# Minibinder mutations against a PPC domain-containing protein

The target was a PPC domain-containing protein from Bacillota.

Target sequence: MKETRVQYATGEIGKTVAGRLLPGTDLITGIEEICKANDITYASIANCFGSFQEAAYMYLVPQEESVVGAGYGELFVADGPVEFLNGTGVVCQRDGDYDTHFHATMCDKEGKVFGGHMVKDKTPVLTTVDLVINEVKHVHMYRDYDKETELIQFNPKAKA

Starting binder sequence: LSPEEQKQITQILKRLRKLLARVEKKIAKLKAKGDPADDSVIVQLEFLEDALNAFIKDLERKQAENEPIDFAEYRDRLKRAGKRFKRILAQ

This is the structural model for those sequences.
């Protein structure tokens, strides 16, 4: 009998923060600063959308040397204005610092839809990014080395 | 772990640390140059740096806790990390 391969820990939603990133603020830096200001160590991004001056992202491509056969390729930078259609992520900790894993769907001035893994410090807000952040309590949300994939991965742990 | 197995772990760690040092040196060189054309390579190297640090930390923990490891598996993982470095540099 084949077992479903899942890893999880059960917690509860803590405080909710409704917020806005202002023009010039980096997407990920802004999220993490809001979390820090509100004593939120672990969070889910419930809503997140707006616009960017430019956006840096990566996505998976085939890689024969990867144990899973794929890895991140080139960094792409979309010149603005960029519509930030939707994004979500997990705000985690790695080695005592925030490490946010965030993916976005966007479109450019030609209406072409694109996106992927967002890169910190390279995606400043154009007009606004509106967001809702939910604290996750009673769970440790780490990102650290995963032997099976040989990559940094989400590692939720039960809180003792 | 036997004395021979401890020596093998130490050898793998030495090779990992050498690879990490090469990655760190390349990142520093490219950042000092300041050419925006290198941003993609820098980001990819930083991802590799993170993975190598985590790999080293995991192996150090296993060595300290005397936890058995599959040496062929770990040597293959090191080899794949080296190939990833070469691929990034070939761009």
């Amino acid at each position: 009998m084949k077992e479903t391969r899942v890893q999880y820990a059960t917690g509860e939603i803590g405080k909710t923060v409704a917020g806005r990133l202002l023009p010039g603020t980096d997407l990920i830096t802004g999220i993490e600063e809001i979390c820090k200001a509100n004593d939120i160590t672990y969070a889910s991004i419930a809503n997140c959308f707006g616009s960017f001056q430019e956006a840096a992202y990566m996505y998976l491509v085939p890689q024969e040397e990867s144990v899973v056969g794929a890895g991140y390729g080139e960094l792409f930078v979309a010149d603005g204005p960029v519509e930030f259609l939707n994004g979500t992520g997990v705000v985690c900790q790695r080695d005592g610092d925030y490490d946010t894993h965030f993916h976005a769907t966007m479109c450019d001035k030609e209406g072409k839809v694109f996106g992927g893994h967002m890169v910190k410090d390279k995606t400043p807000v154009l007009t606004t990014v509106d967001l809702v952040i939910n604290e996750v309590k009673h769970v440790h949300m780490y990102r650290d080395y995963d032997k099976e994939t040989e990559l940094i991965q989400f590692n939720p742990k039960a809180k003792a | 772990l036997s004395p021979e197995e401890q020596k093998q772990i130490t050898q793998i760690l030495k090779r990992l640390r050498k690879l990490l040092a090469r990655v760190e040196k390349k990142i520093a060189k490219l950042k000092a140059k300041g050419d925006p054309a290198d941003d993609s390579v820098i980001v990819q190297l930083e991802f590799l740096e993170d993975a190598l640090n985590a790999f080293i930390k995991d192996l150090e923990r296993k060595q300290a806790e005397n936890e058995p490891i599959d040496f062929a598996e770990y040597r293959d993982r090191l080899k794949r990390a080296g190939k990833r470095f070469k691929r990034i540099l070939a761009q």

All structures and outcomes here were predicted by computation, and none came from a binding measurement.

## V43W

With V43W, predicted binding weakened relative to the starting binder, which served as the first reference. V43, on binder helix 2, had rested against target M58 and V119. The mutant could not be placed reliably on the target, perhaps because tryptophan was too bulky for this hydrophobic spot. V43 was kept.

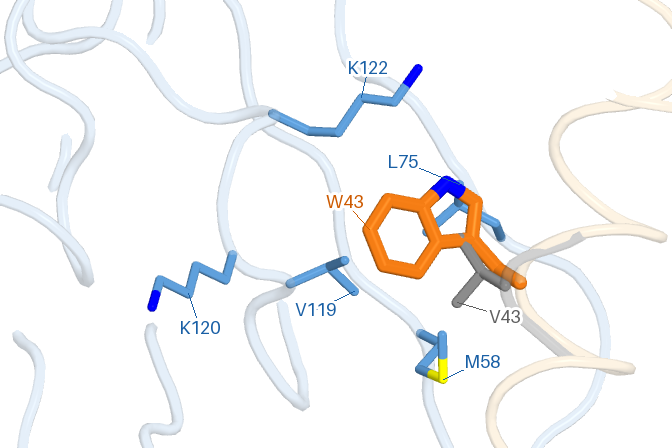
Binder V43W near target M58, L75, V119, K120 and K122, with the old side chain gray, the new one orange and target residues blue. Only one of the repeated predictions is pictured each time, with dashes for its possible hydrogen bonds; the discussion ignores those that don't recur across predictions.

## R80V and K83V

Together, R80V and K83V seemed to diminish predicted affinity. On binder helix 3, R80 had touched target V67 and formed a salt bridge with E150, while K83 lay against target E65. No dependable binding mode emerged for the mutant. Removing positive charge beside these glutamates was a plausible cause, though neither mutation could be blamed individually. Both were dropped.

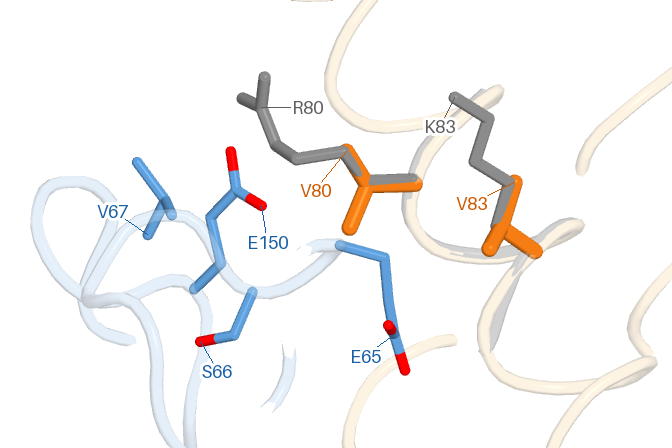
R80V and K83V, overlaid on the earlier design's pose, near target E65, S66, V67 and E150.

## R77Y

The prediction was that R77Y strengthened binding. R77, on binder helix 3, had hydrogen-bonded to target Y145 and paired with E150, but it also pressed against the like-charged K147. Tyrosine retained only packing against E150. Elsewhere, binder R84 gained a salt bridge to target E65 and a hydrogen bond to the Y72 backbone. Relief of repulsion and these new contacts may have outweighed the losses. This mutant became the reference.

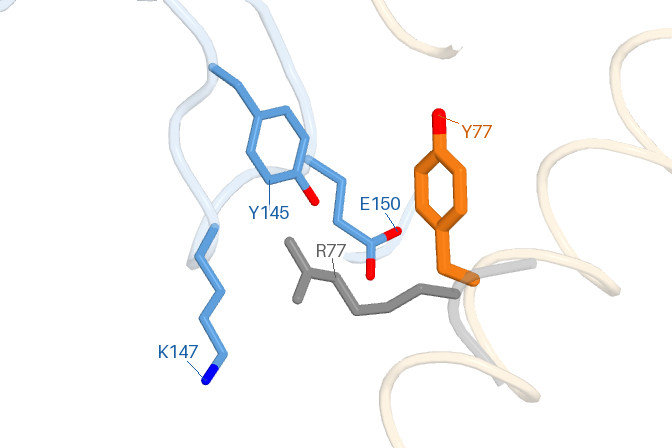
R77Y beside target Y145, K147 and E150.

## R80M

Against the new reference, R80M was computed to bind more weakly. Methionine preserved the binder arginine's packing against target E65 but lost its salt bridge to E150. A long side chain apparently was not enough without a polar group for that carboxylate. R80 stayed.

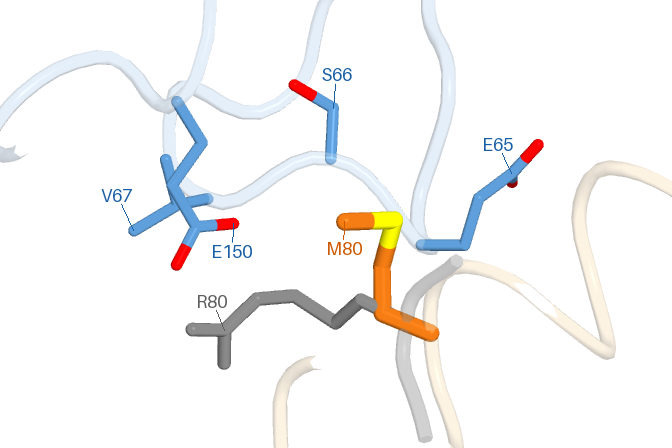
R80M near target E65, S66, V67 and E150.

## D38N

The D38N mutant was expected to be about as able to bind the target as the reference. Neither aspartate nor asparagine at this position on binder helix 2 made a lasting target contact, so the charge probably mattered little. The mutation was not adopted.

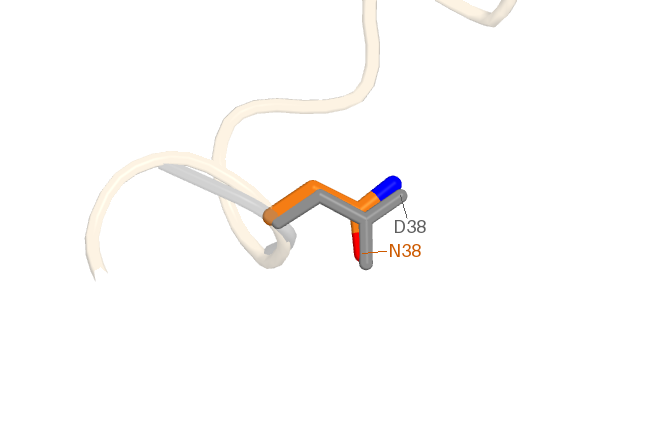
D38N, with no target residue close enough to be drawn.

## R84Y

With R84Y, modelled binding declined. R84, on binder helix 3, had lain against target Q63 and E65, forming a salt bridge with E65 and a hydrogen bond with the Y72 backbone. Tyrosine kept only the packing against E65. Binder Q44 and K83 also lost contact with target G73 and E65, respectively. Arginine's charge and hydrogen-bonding reach likely suited this site, and it was retained.

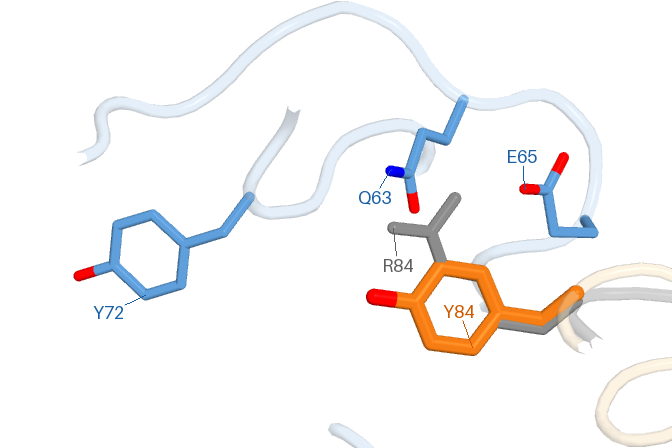
R84Y near target Q63, E65 and Y72.

## A54V and R80Q

Combining A54V and R80Q appeared to cut predicted affinity sharply. A54, on binder helix 2, had sat against target Y145, and binder R80 had engaged target E65 and E150. The mutant's placement on the target was uncertain. Valine branches close to the backbone and favors helices less than alanine, while glutamine cannot form a salt bridge, so either could have contributed. Neither was kept.

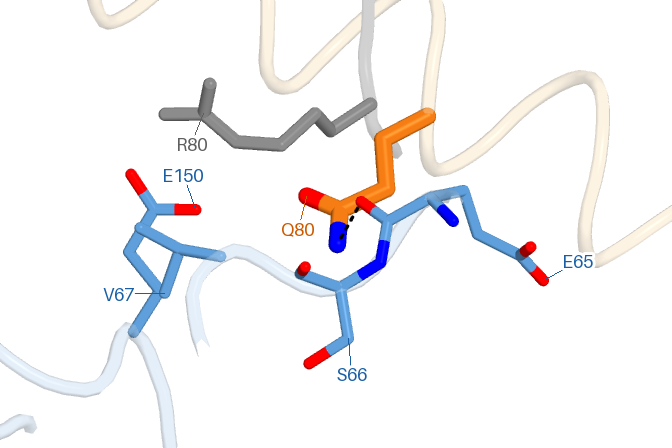
R80Q near target E65, S66, V67 and E150.

## R80H

The expectation was that R80H left binding roughly unchanged. Histidine lay against target E150 and replaced the salt bridge with a hydrogen bond, while both it and binder R87 lost packing against target E65. Set beside R80M, this suggested that a polar partner for E150 mattered more than a full positive charge. The reference kept R80.

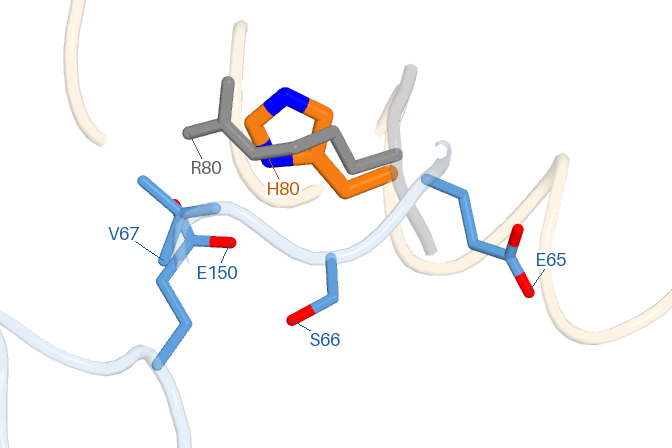
R80H near target E65, S66, V67 and E150.

## A51N and Q63K

Compared with the reference, the mutant carrying A51N and Q63K was predicted to be stronger. Both positions lay on binder helix 2. A51 had only grazed target Y145 and E150, and N51 likewise brushed E150, L151 and I152. Binder position 63 had no persistent target contact with either side chain, while binder V43 gained packing against target K122. These small shifts did not clearly explain the gain or identify the mutation responsible. Both entered the new reference.

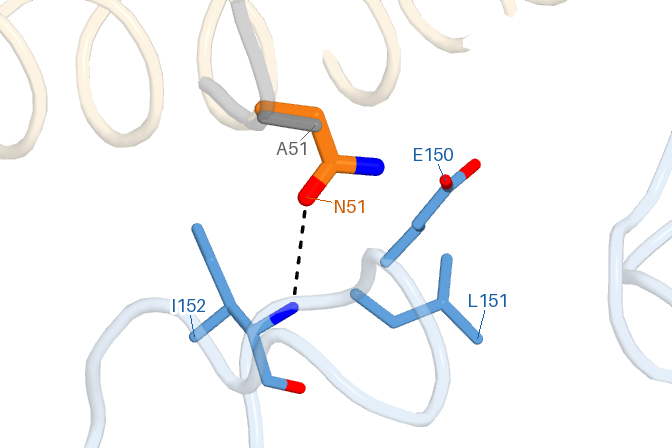
A51N beside target E150, L151 and I152.

## D38N in the A51N and Q63K background

In this background, D38N was predicted to leave the binder just as able to bind. Binder position 38 again had no consistent contact with the target before or after the mutation, and D38 remained.

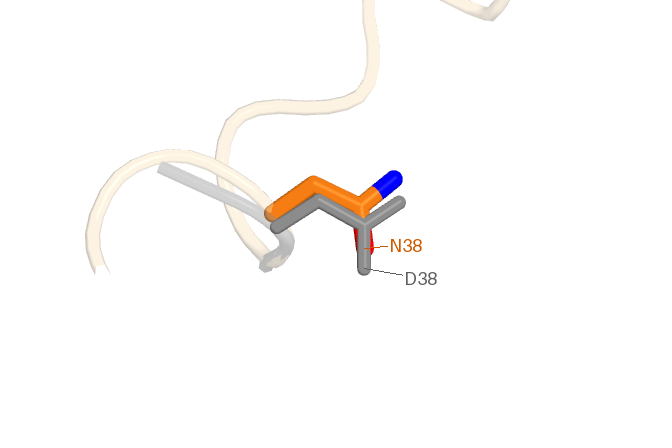
D38N, with no target residue near enough to show.

## Q44E and N51F

With Q44E and N51F, predicted binding fell steeply. Q44, on binder helix 2, had packed against target G73, whereas glutamate only skimmed M58, Y72, G73 and E74. F51 made firmer contact with target L151 than asparagine had, and binder R80 gained a hydrogen bond to the target E65 backbone. However, binder V43, A54 and E73 lost packing against target V119, I152 and K147, respectively.

The ring may have displaced the helix, or the new charge may have been unwelcome near target E74. The effects could not be separated, and both mutations were discarded.

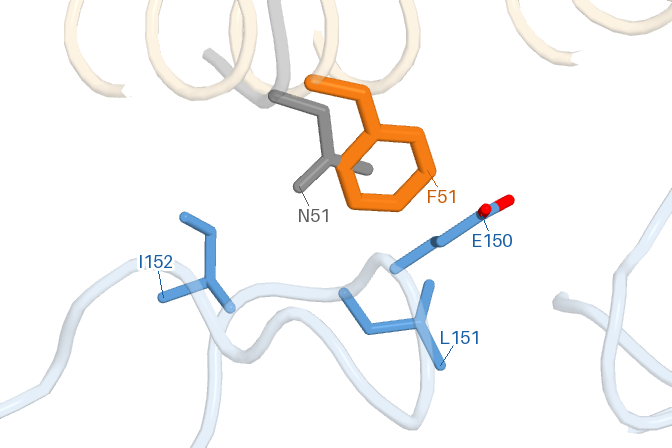
N51F beside target E150, L151 and I152.

## D39W and V43L

D39W with V43L seemed to reduce computed affinity greatly. On binder helix 2, D39 had formed a salt bridge with target K122, and V43 had nestled against target M58, V119 and K122. Modelling gave no convincing complex for the mutant. Crowding at position 43 would fit the V43W result, but the loss of charge and added bulk at 39 could also have been responsible. The reference stood.

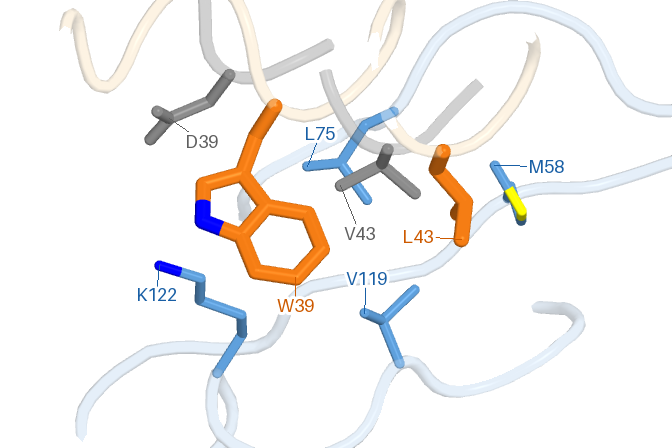
D39W and V43L near target M58, L75, V119 and K122.

## A54E

The prediction was that A54E weakened binding. Glutamate kept the binder alanine's contacts with target Y145 and I152 and added packing and a salt bridge with R94, but it also came close to the negatively charged D95. That repulsion, or the cost of shedding water beside nonpolar side chains, may have exceeded the benefit. A54 was kept.

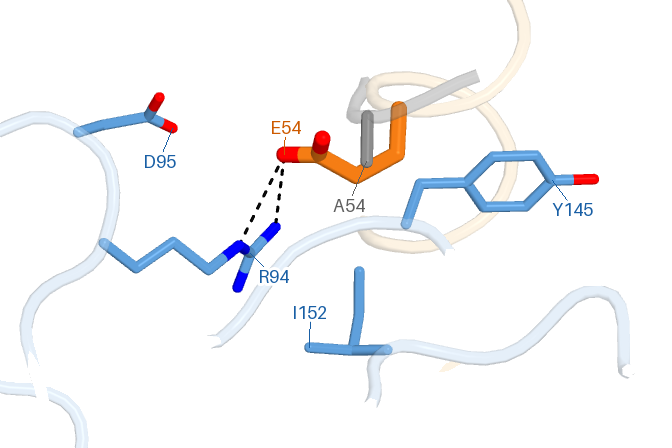
A54E among target R94, D95, Y145 and I152.

## F55A

Relative to the reference, F55A was modelled as the stronger binder. This position on binder helix 2 touched target Y145 with either side chain, and binder R87 lost a salt bridge to target E64. The contacts did not account for the improvement, although a smaller residue that favors helices might have settled more easily against Y145. The mutant became the reference.

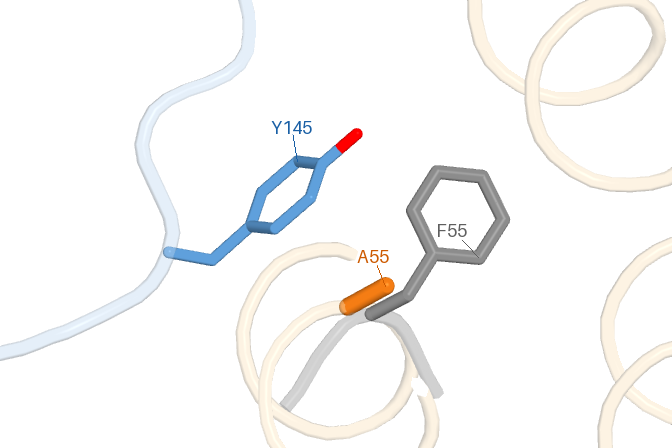
F55A beside target Y145.

## N51A and A54V

The mutant with N51A and A54V was expected to be far less able to bind. In the current reference, binder N51 lay against target L151 and hydrogen-bonded to the I152 backbone, while binder A54 touched target Y145 and I152. The mutant had no trustworthy pose. Alanine could not supply asparagine's side-chain hydrogen bond, and A54V had now appeared in two strongly unfavorable pairs, though never alone. Both mutations were dropped.

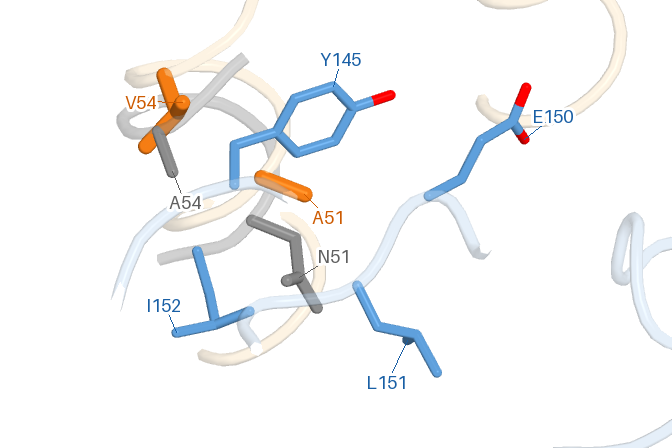
N51A and A54V near target Y145, E150, L151 and I152.

## K29E

With K29E, predicted binding held steady. Position 29, on binder helix 1, made no sustained target contact as lysine or glutamate, which probably explained why charge reversal was tolerated. It was not carried forward.

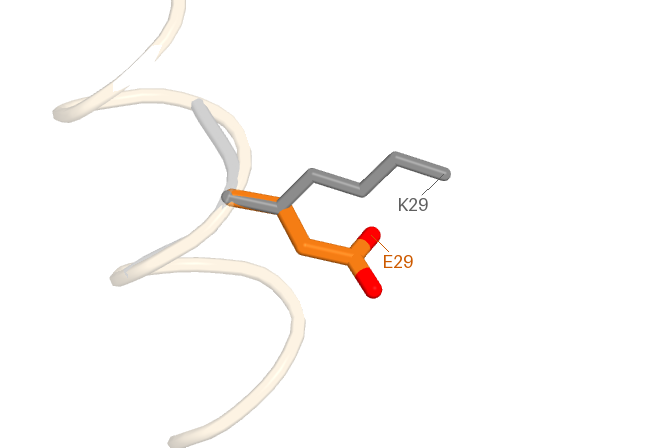
K29E, with no target residue close enough to be drawn.

## A54M

A54M seemed to leave modelled affinity intact. Methionine maintained contact with target Y145 and I152 and also reached R94. Binder N51 gained a hydrogen bond to the target E150 backbone, and binder Y77 and R87 gained packing against target Y145 and E64, respectively. The additions brought no clear benefit, but suggested that position 54 had room for a flexible, uncharged side chain. A54 stayed.

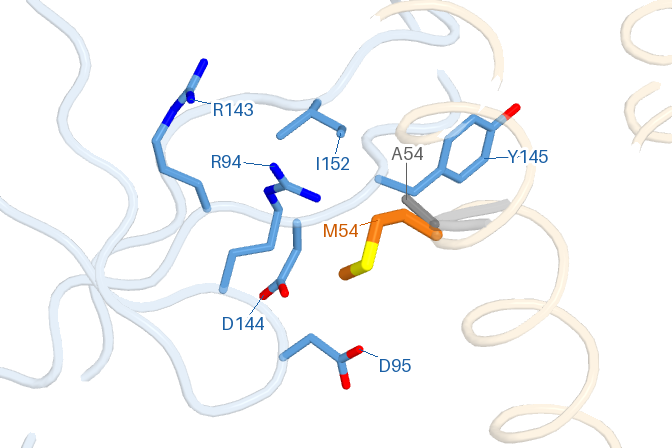
A54M among target R94, D95, R143, D144, Y145 and I152.

## D58F

The expectation was that D58F left binding about the same. D58, on binder helix 2, had touched target Y145, and phenylalanine extended that contact to K147. Binder R84 gained packing against target Q63, and binder R87 regained its salt bridge to target E64. The extra contacts yielded no evident advantage, so D58 was retained.

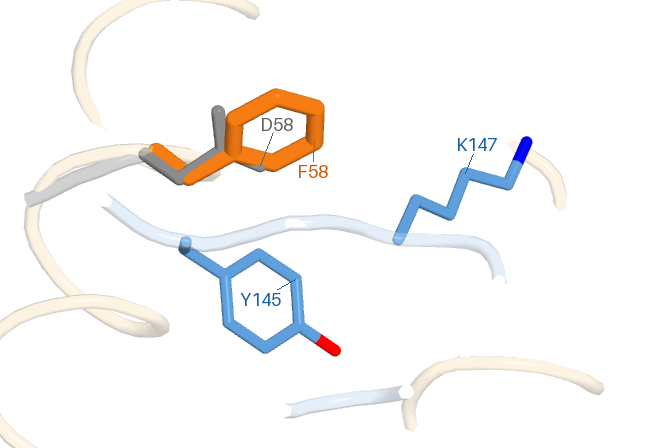
D58F beside target Y145 and K147.

## The final design

The best design carried A51N, F55A, Q63K and R77Y. It was predicted to bind far better than the starting binder, and its interface was modelled with confidence.

Final binder sequence: LSPEEQKQITQILKRLRKLLARVEKKIAKLKAKGDPADDSVIVQLEFLEDNLNAAIKDLERKKAENEPIDFAEYRDYLKRAGKRFKRILAQ

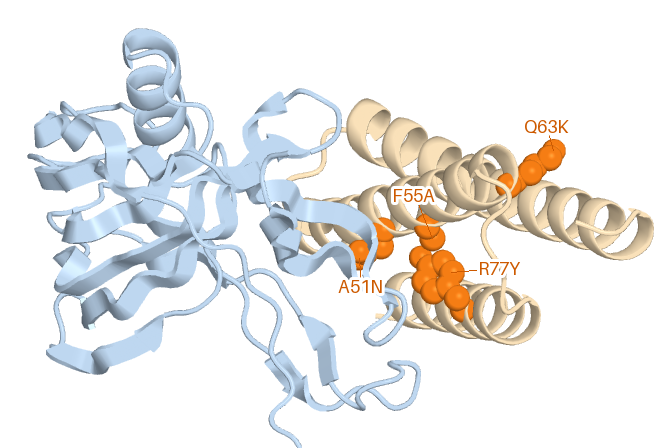
The final complex, with the target pale blue, the binder pale orange and side chains that differ from the start as orange spheres.

## What the target wanted from a binder

On binder helix 2, the predictions favored compact valine at 43, against target M58, L75, V119 and K122. Nearby, binder F47 covered target M58, Y72 and H117, binder S40 hydrogen-bonded to the target L75 backbone, and binder D50 paired with target R94, although these three were never varied. Asparagine at 51 offered a hydrogen bond to the target I152 backbone, but was only ever changed alongside another position. Beside target Y145, alanine or methionine suited 54, and alanine was preferred to phenylalanine at 55.

On binder helix 3, the predictions favored tyrosine over arginine at 77, near target K147 and E150. Position 80 did best with arginine or histidine to engage target E150, and 84 with arginine to reach target E65 and the Y72 backbone. Binder K83 and R87 also met target E65, while binder E73 paired with target K147.

The predictions argued against tryptophan at binder position 43, glutamate at 54, and side chains at 80 or 84 that gave up the polar contacts. Valine at 54 and phenylalanine at 51 were suspect, on evidence from paired mutations only. Charge changes at 29 and 38 made little difference, and extra packing at 54 or 58 did not by itself improve predicted binding.